Fitting a nanobody to an acidic face of an Enterococcus DUF3013 protein

This site on a DUF3013 family protein from Enterococcus poses two chemical problems at once. Its strands and loops are crowded with aspartates and glutamates, which are costly to bury without a partner, and beside them lies a greasy patch of phenylalanine, leucine and isoleucine. A binder has to accommodate both. All structures and outcomes here are predictions, with no binding measurements behind them.

The target sequence is: MKTNMLTYLDEALTKKIPDYDVALDWDTKNHTIEIILRLFAENKEKLAIDDAAGVESEEEIIEFEDGILLFNPQKSKFAEDDYLAVLPYEGKKGMSKAMLDGLVDYLKDVLDKGQSDLLDFLTDESAAVFELTFDNDVLFALMNSYKTKDGDNYIPYPAY

The starting nanobody is: QVQLQESGGGLVQPGGSLRLSCAASGTRIRRYATGWYRQAPGKERELVASIYRSGRTDYAESVEGRFTISRDNVKNTLYLQMNSLKPEDTAMYYCRDRWSRSWGQGTQVTVSS

Here is the predicted structure of the unmutated complex.
């Protein structure tokens, strides 16, 4: 099996983040890979008082979704505010292994905190907004910690 | 600050159509699930239609087949196309980011002969 950003991320996410729904979406026309993050909460009491939008809901499962975009600075078009984070890759060369490893490690922390914050939001009417938290400085620190382990190796962008 | 401004309501005869608009600022319509809600006098607010990040849509049974939610990600605007309107659709209509607890002023839809 040929290693590329899609196959590398899929394997790493499955191994390190098995408890969360994380999907990959490859847009070949816009030259992007989106990492789609989903969080779920049970509405066990099925109270017709509040869902995450502050409206009475009888939904059994409440679903939140956000995304991280891996983009080509030369070709991709997007609005940054449509995403939790946007990260450049280097054309066919792809993205450094250290960055991908740091990202997967960091995403576990993002989702753990996000799941906790989602449950708090659903149970605390004083909470005005729910959002995931993503700090680029934390990501880059994790990427740097992987540079000595992963070296200067790059994982190429997929070919179709 | 997230601001969602509803417009396009009005008085219409049964069987008529209206198109509601929701202009957003401080949030991106494309990013989070957003929806249209309505509140008739003396009733609780109810979710009428949703559009998710993926583009998937859901509708309340009372409006399915008659109402269509859509969005324009460039204009950062959410729409509700309402066809075959009934007196029971009379309500104040609101749009919201489903992950925020604030409400705007809404836009009134009145369906009467």
């Amino acid at each position: 099996m040929k290693t590329n950003m899609l196959t590398y991320l899929d394997e790493a996410l499955t191994k390190k983040i098995p408890d969360y729904d994380v999907a990959l979406d490859w847009d070949t026309k816009n030259h992007t890979i989106e990492i789609i993050l989903r969080l779920f909460a049970e509405n066990k009491e099925k109270l017709a008082i509040d869902d995450a939008a502050g409206v009475e809901s009888e939904e059994e499962i409440i679903e939140f979704e956000d995304g991280i975009l891996l983009f080509n600075p030369q070709k991709s078009k997007f609005a940054e505010d449509d995403y939790l984070a946007v990260l450049p890759y280097e054309g066919k060369k792809g993205m450094s292994k250290a960055m991908l490893d740091g990202l997967v490690d960091y995403l576990k922390d993002v989702l753990d905190k996000g799941q906790s914050d989602l449950l708090d939001f659903l149970t605390d009417e004083s909470a005005a907004v729910f959002e995931l938290t993503f700090d680029n400085d934390v990501l880059f620190a994790l990427m740097n910690s992987y540079k000595t382990k992963d070296g200067d190796n790059y994982i190429p962008y997929p070919a179709y | 600050q997230v601001q969602l401004q509803e417009s396009g309501g009005g008085l219409v005869q049964p069987g008529g159509s209206l198109r509601l608009s929701c202009a957003a600022s401080g949030t991106r319509i494309r990013r989070y699930a957003t929806g249209w809600y309505r509140q008739a006098p003396g009733k609780e607010r109810e979710l009428v239609a949703s559009i998710y990040r993926s583009g998937r849509t859901d509708y309340a049974e009372s409006v399915e087949g008659r109402f269509t939610i859509s969005r324009d990600n460039v204009k950062n605007t959410l729409y509700l196309q309402m066809n075959s309107l009934k007196p029971e659709d009379t309500a104040m209509y609101y749009c919201r980011d489903r992950w925020s607890r604030s409400w705007g002023q809404g836009t009134q839809v009145t369906v009467s002969s």

Numbering runs sequentially along each chain, not by an antibody scheme. Mutations are always in the binder, and each variant is built on and compared with the template, the best design so far.

The first variant combines Y32N, T57L and R98E. The binder's Tyr32, in CDR1, rests on target Phe64; Thr57, in CDR2, has no steady partner; and Arg98, in CDR3, forms a salt bridge with target Glu59. Introduced together, the mutations compromise the predicted affinity. None of the new residues holds a contact, the binder shifts, and its Arg53 loses a salt bridge to target Asp66. Giving up an aromatic contact while putting an acid near an acidic loop probably explains the decline.

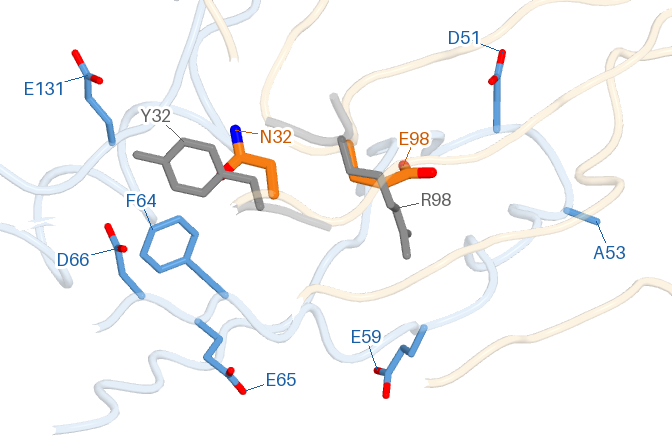
R98E and Y32N near target Glu59 and Phe64, with old side chains in gray, new ones in orange and target residues in blue. Throughout, dashed lines are the polar contacts of just the one model drawn; the text follows the consensus of the predictions, so the two can differ.

Next come R28M, R53I and S100N. Arg28, in CDR1, lies against target Asp81 and pairs with Asp82. Arg53, in CDR2, bridges target Glu34 and Asp66 and hydrogen-bonds to the Asp82 backbone, while Ser100, in CDR3, grazes target Ala128 and Val129. Given these mutations, the binder is expected to bind much worse. In a shifted pose, Met28 still touches Asp82, Ile53 lies along Glu65 and Asp66, and Asn100 meets Val129. The salt bridges from both arginines are gone, however, which likely leaves carboxylates covered but uncompensated.

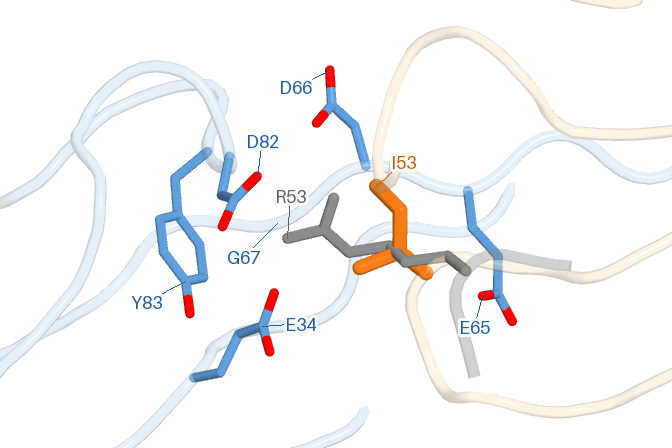
R53I among target Glu34, Glu65, Asp66 and Asp82.

R96Y, W99L and R101V all fall in CDR3. Arg96 has no stable contact. Trp99 sits in the target's hydrophobic patch of Ile62, Phe64, Leu118, Phe121 and Phe130, and Arg101 lies on target Phe121, hydrogen-bonding to the backbone there and at Ala127. As a result of the three, much of the predicted affinity is lost. The model cannot place the binder reliably, so there are no new contacts to read, and the damage cannot be assigned to one mutation.

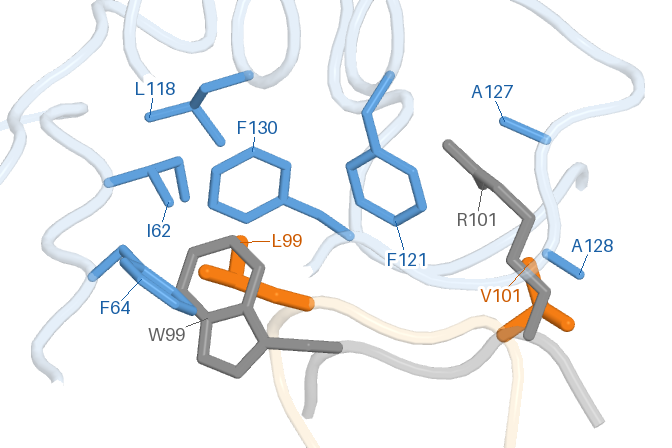
W99L and R101V beside target Phe64, Phe121, Ala127 and Phe130.

Y32H, R53V and R101D replace the ring on target Phe64, the arginine between target Glu34 and Asp66, and the arginine on target Phe121. The computed verdict is a large loss. Again no trustworthy pose emerges. Valine can neither reach nor neutralize the acids that Arg53 serves, which is one plausible contribution.

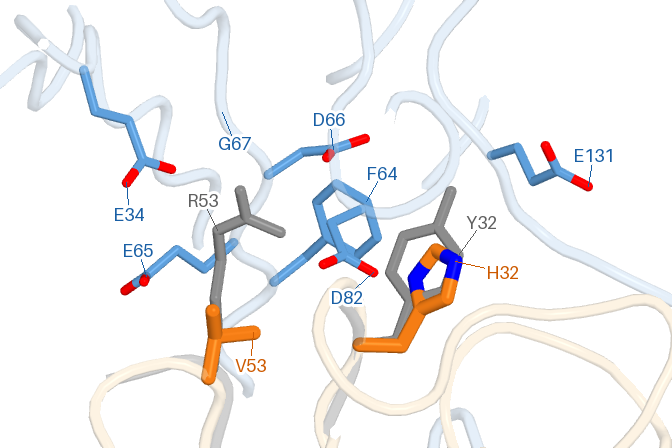
R53V and Y32H laid onto the template's pose, near target Glu34, Phe64 and Asp66.

Another variant carries R53W, S54N and W99M. Arg53 holds its cluster of target acids, its CDR2 neighbor Ser54 just brushes target Glu65, and Trp99 occupies the hydrophobic patch. Together the mutations severely compromise the modelled affinity. The binder's position is left uncertain, but tryptophan at 53 offers bulk without charge, and both the polar and the greasy parts of the interface are disturbed at once.

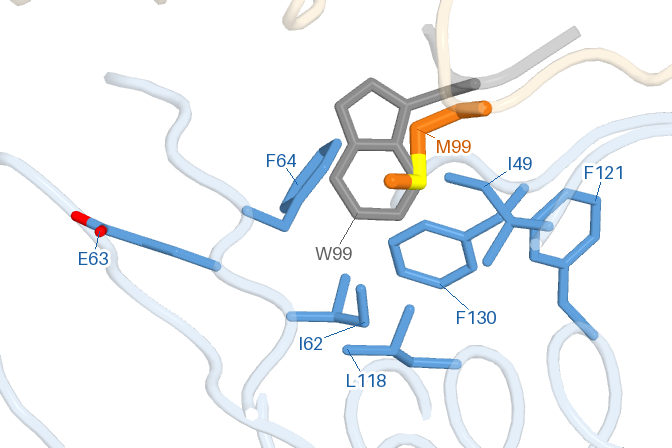
W99M with target Ile62, Phe64, Leu118, Phe121 and Phe130.

R30L and R31K alter CDR1, alongside D97E in CDR3. Arg30 leans on target Asp82, Arg31 pairs with target Asp66 and touches both the side and the backbone of Tyr83, and Asp97 has no steady partner. With these, the binder is predicted to bind worse. Lys31 keeps the salt bridge and the backbone hydrogen bond but no longer packs on Tyr83, while Leu30 and Glu97 engage nothing. As the pose shifts, the binder's Tyr32 gains a hydrogen bond to Asp66 and its Arg53 loses the salt bridge there. Keeping the charge at 31 apparently does not preserve the surrounding network.

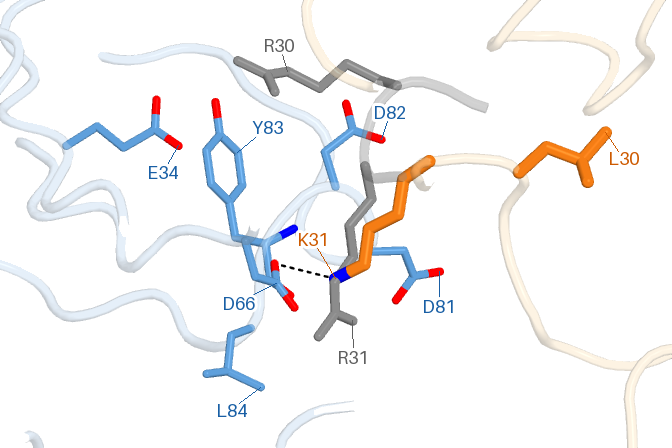
R31K and R30L near target Asp66, Asp82 and Tyr83.

Y32N and R98E return, now with W99F, changing the residues that meet target Phe64, Glu59 and the hydrophobic patch, respectively. Predicted affinity falls steeply as a result. Asn32 and Glu98 make only glancing contacts in the shifted pose. Phe99 stays in the patch but no longer reaches target Glu63 or Phe121. The drop exceeds that of the first variant, which casts suspicion on Phe99, although that variant also carried T57L.

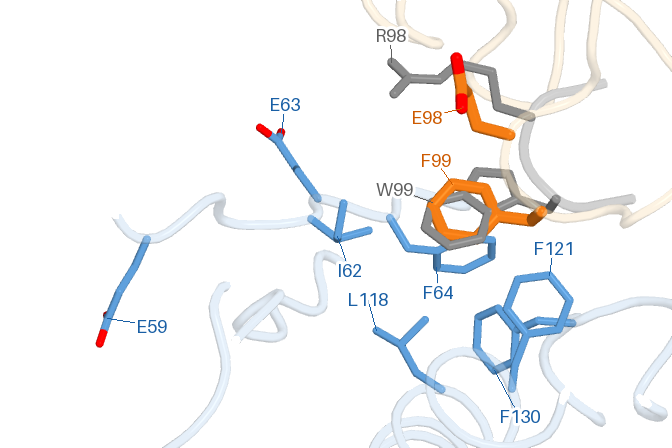
W99F and R98E near target Glu59, Phe64, Leu118 and Phe121.

R53Y, R96L and R101Y replace three arginines: one among target Glu34 and Asp66, one without a steady partner, and one along target Phe121 and Ala127. The prediction is a large loss. No dependable complex is obtained. Stripping so much positive charge from a binder facing an acidic surface is a reasonable suspect.

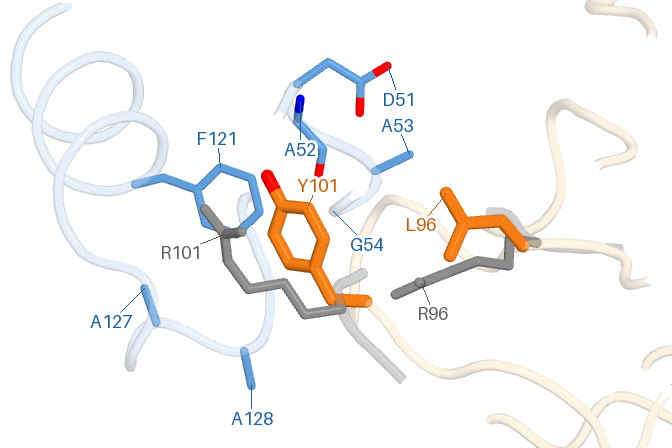
R101Y and R96L laid onto the template's pose, with target Asp51, Phe121, Ala127 and Ala128.

R28N, R31Y and R98L remove the arginines that pair with target Asp82, Asp66 and Glu59, respectively. In the binder, they leave the computed affinity badly compromised. The pose is unresolved, but none of the replacements can form a salt bridge, so the loss of those pairings is the simplest reading.

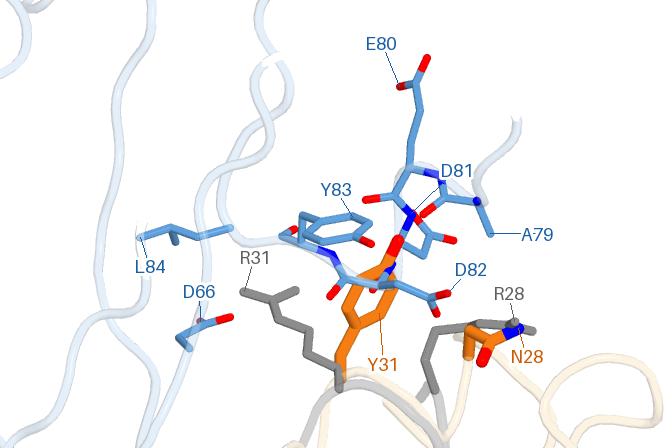
R31Y and R28N laid onto the template's pose, near target Asp66, Asp81, Asp82 and Tyr83.

Y32N is then combined with S54D and S100D. Tyr32 covers target Phe64, while the serines lightly touch target Glu65 and the Ala128–Val129 loop. So mutated, the binder is expected to bind less well. Asn32 only skims Phe64 and Glu65, and Asp100 settles against Val129. Asp54 brings its carboxylate close to Glu65, a likely repulsion on top of the lost ring.

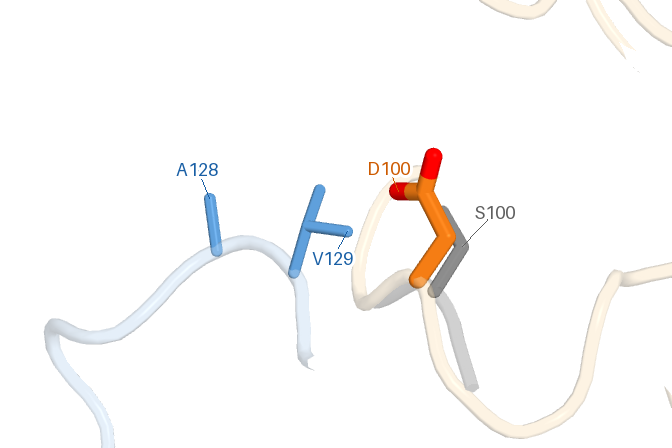
S100D beside target Ala128 and Val129.

The next set is S54N, D97L and R101E. Ser54 brushes target Glu65, Asp97 has no stable contact, and Arg101 grips the target backbone at Phe121, Ala127 and Ala128. As a result, predicted affinity is gained, and this variant becomes the template. Asn54 grazes target Ile36, Leu97 finds no partner, and Glu101 trades the backbone bonds for contact with target Leu122. The binder shifts, bringing framework Tyr37 and Glu44 against target Leu47, with Tyr37 also hydrogen-bonding to target Glu60. Meanwhile the binder's Arg31 lets go of Tyr83 and its Arg56 of Glu63. The new framework contacts may outweigh these losses, but the mutated residues' own contacts do not explain the gain.

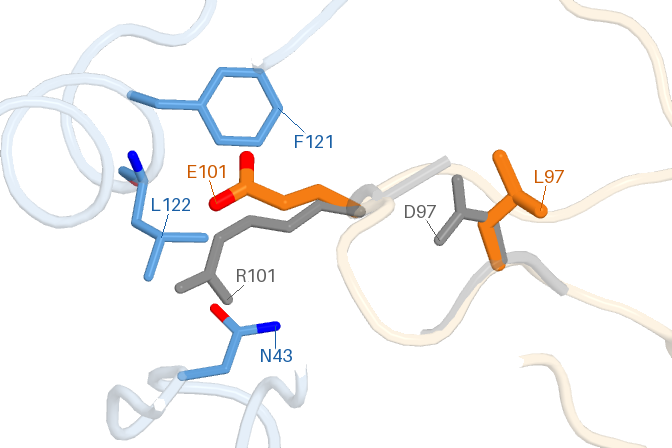
R101E and D97L near target Phe121 and Leu122, with the old binder laid onto the new pose.

On this template come R28I, R30Q and N54Y. Arg28 pairs with target Asp82, Arg30 now pairs with target Glu34, and Asn54 is just within reach of target Ile36. The computed verdict is a heavy loss. With no credible pose the cause is uncertain, though two CDR1 salt bridges are forfeited together.

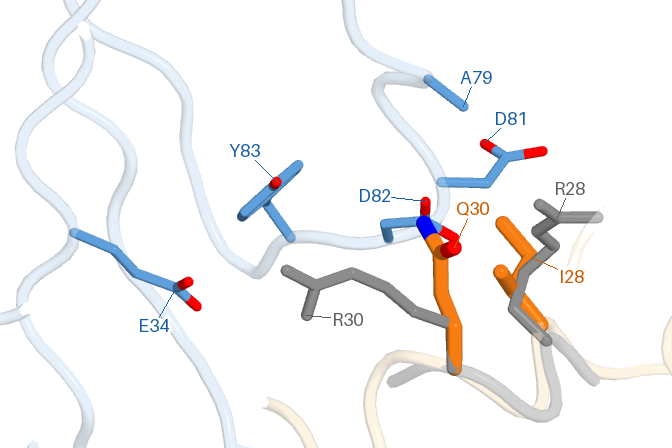
R28I and R30Q laid onto the template's pose, near target Glu34, Asp81 and Asp82.

Y32N, Y52T and W99Y each change an aromatic residue. Tyr32 rests on target Phe64; Tyr52, in CDR2, hydrogen-bonds to target Glu63 and lies along Glu65; and Trp99 contacts target Phe64, Phe121, Val129 and Phe130. Introducing them greatly weakens the predicted affinity. The binder cannot be positioned with confidence. Shortening two tyrosines probably removes useful surface, and a hydroxyl may sit poorly in the hydrophobic patch.

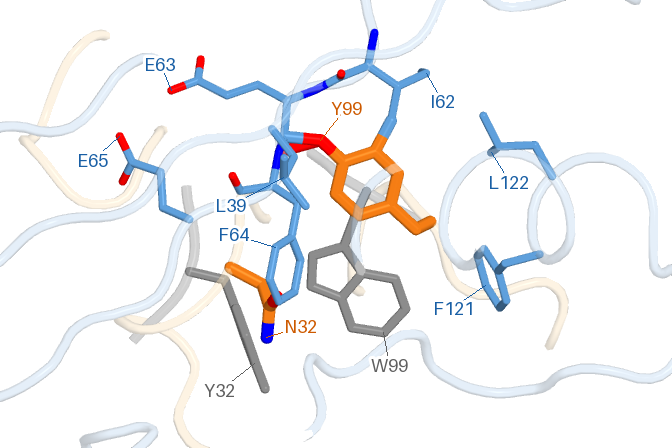
W99Y and Y32N near target Ile62, Phe64, Glu65 and Phe121.

N54Y, W99L and E101R follow, replacing the asparagine near target Ile36, the tryptophan in the patch and the glutamate on target Leu122. With them the binder is predicted to bind better, and this becomes the template. Tyr54 hydrogen-bonds to target Glu34 and lies across Ile36 and Glu65, a good match for a mixed surface. Leu99 nestles among target Ile62, Phe64, Phe121 and Phe130, and Arg101 recovers its backbone bonds. In the shifted pose, the binder's Arg31 regains the Tyr83 backbone, Tyr32 reaches target Glu131 and Tyr37 moves to target Val55, while Arg30 releases Glu34. Credit cannot be divided. Both N54Y and W99L appeared in much poorer variants, so either their companions caused those losses or their value depends on context.

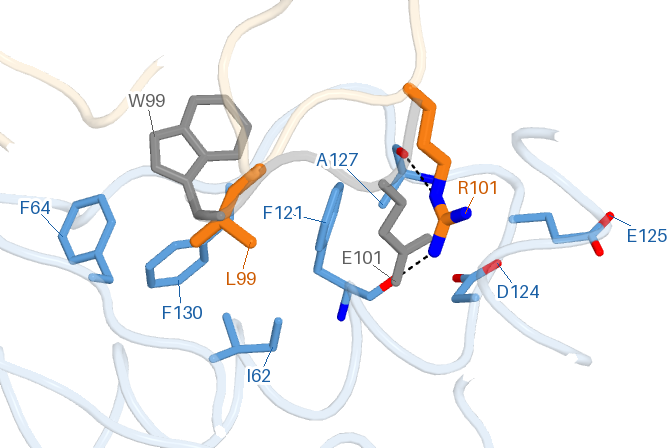
W99L and E101R with target Ile62, Phe64, Phe121, Ala127 and Phe130.

R53M, L99F and R101K then change the arginine bridging target Glu34 and Asp66, the leucine in the patch and the arginine bonded to the target backbone around Phe121. As a result, a great deal of predicted affinity is lost. Phe99 actually extends the packing to target Glu63 and Leu118, and Lys101 keeps the backbone bonds and adds one to target Asp124. Met53, however, makes no salt bridges, and the binder's Tyr32 leaves Phe64 and Glu131. The missing charge at 53 is the likeliest cause, though it is not isolated.

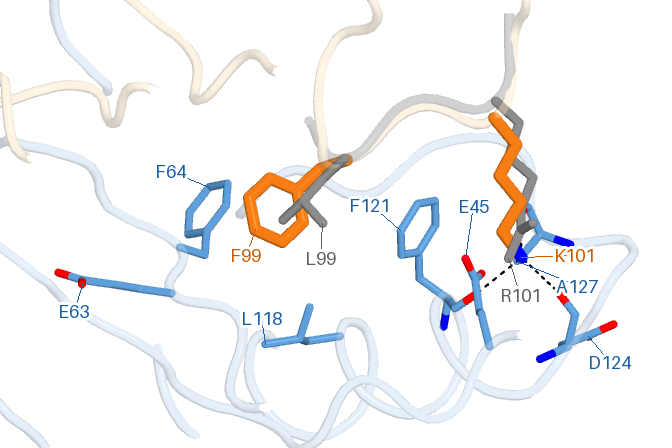
L99F and R101K near target Phe64, Leu118, Phe121 and Asp124.

The best design is therefore the template made with N54Y, W99L and E101R. It differs from the start by S54Y, D97L and W99L, has a confidently modelled interface and is predicted to bind far better.

Its sequence is: QVQLQESGGGLVQPGGSLRLSCAASGTRIRRYATGWYRQAPGKERELVASIYRYGRTDYAESVEGRFTISRDNVKNTLYLQMNSLKPEDTAMYYCRLRLSRSWGQGTQVTVSS

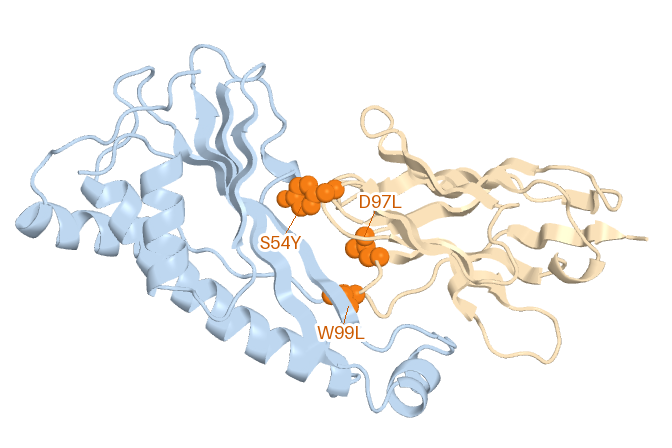
The final complex, with the target in pale blue, the binder in pale orange and side chains that differ from the start as orange spheres.

The predictions favor a binder that meets the target's Glu34, Asp66 and Asp82 with arginines at 28, 31 and 53. Every variant lacking Arg28 or Arg53 fares much worse, albeit always with other mutations. They also favor tyrosine at 32 over target Phe64, and at 54 a tyrosine that can both cover target Ile36 and hydrogen-bond to Glu34. Position 99 needs a hydrophobic residue for the patch, and leucine suffices. Arginine at 101 suits the target backbone around Phe121 and Ala127, although one improved design does without it. Arg56 pairs with target Glu63, framework Tyr37, Arg45 and Trp103 gather around target Val55, and Leu97 is retained with no evident contact. What the predictions discourage is exchanging the CDR1 and CDR2 salt bridges for neutral side chains, shrinking Tyr32, or placing an acid at 54 or 98 beside the target's own.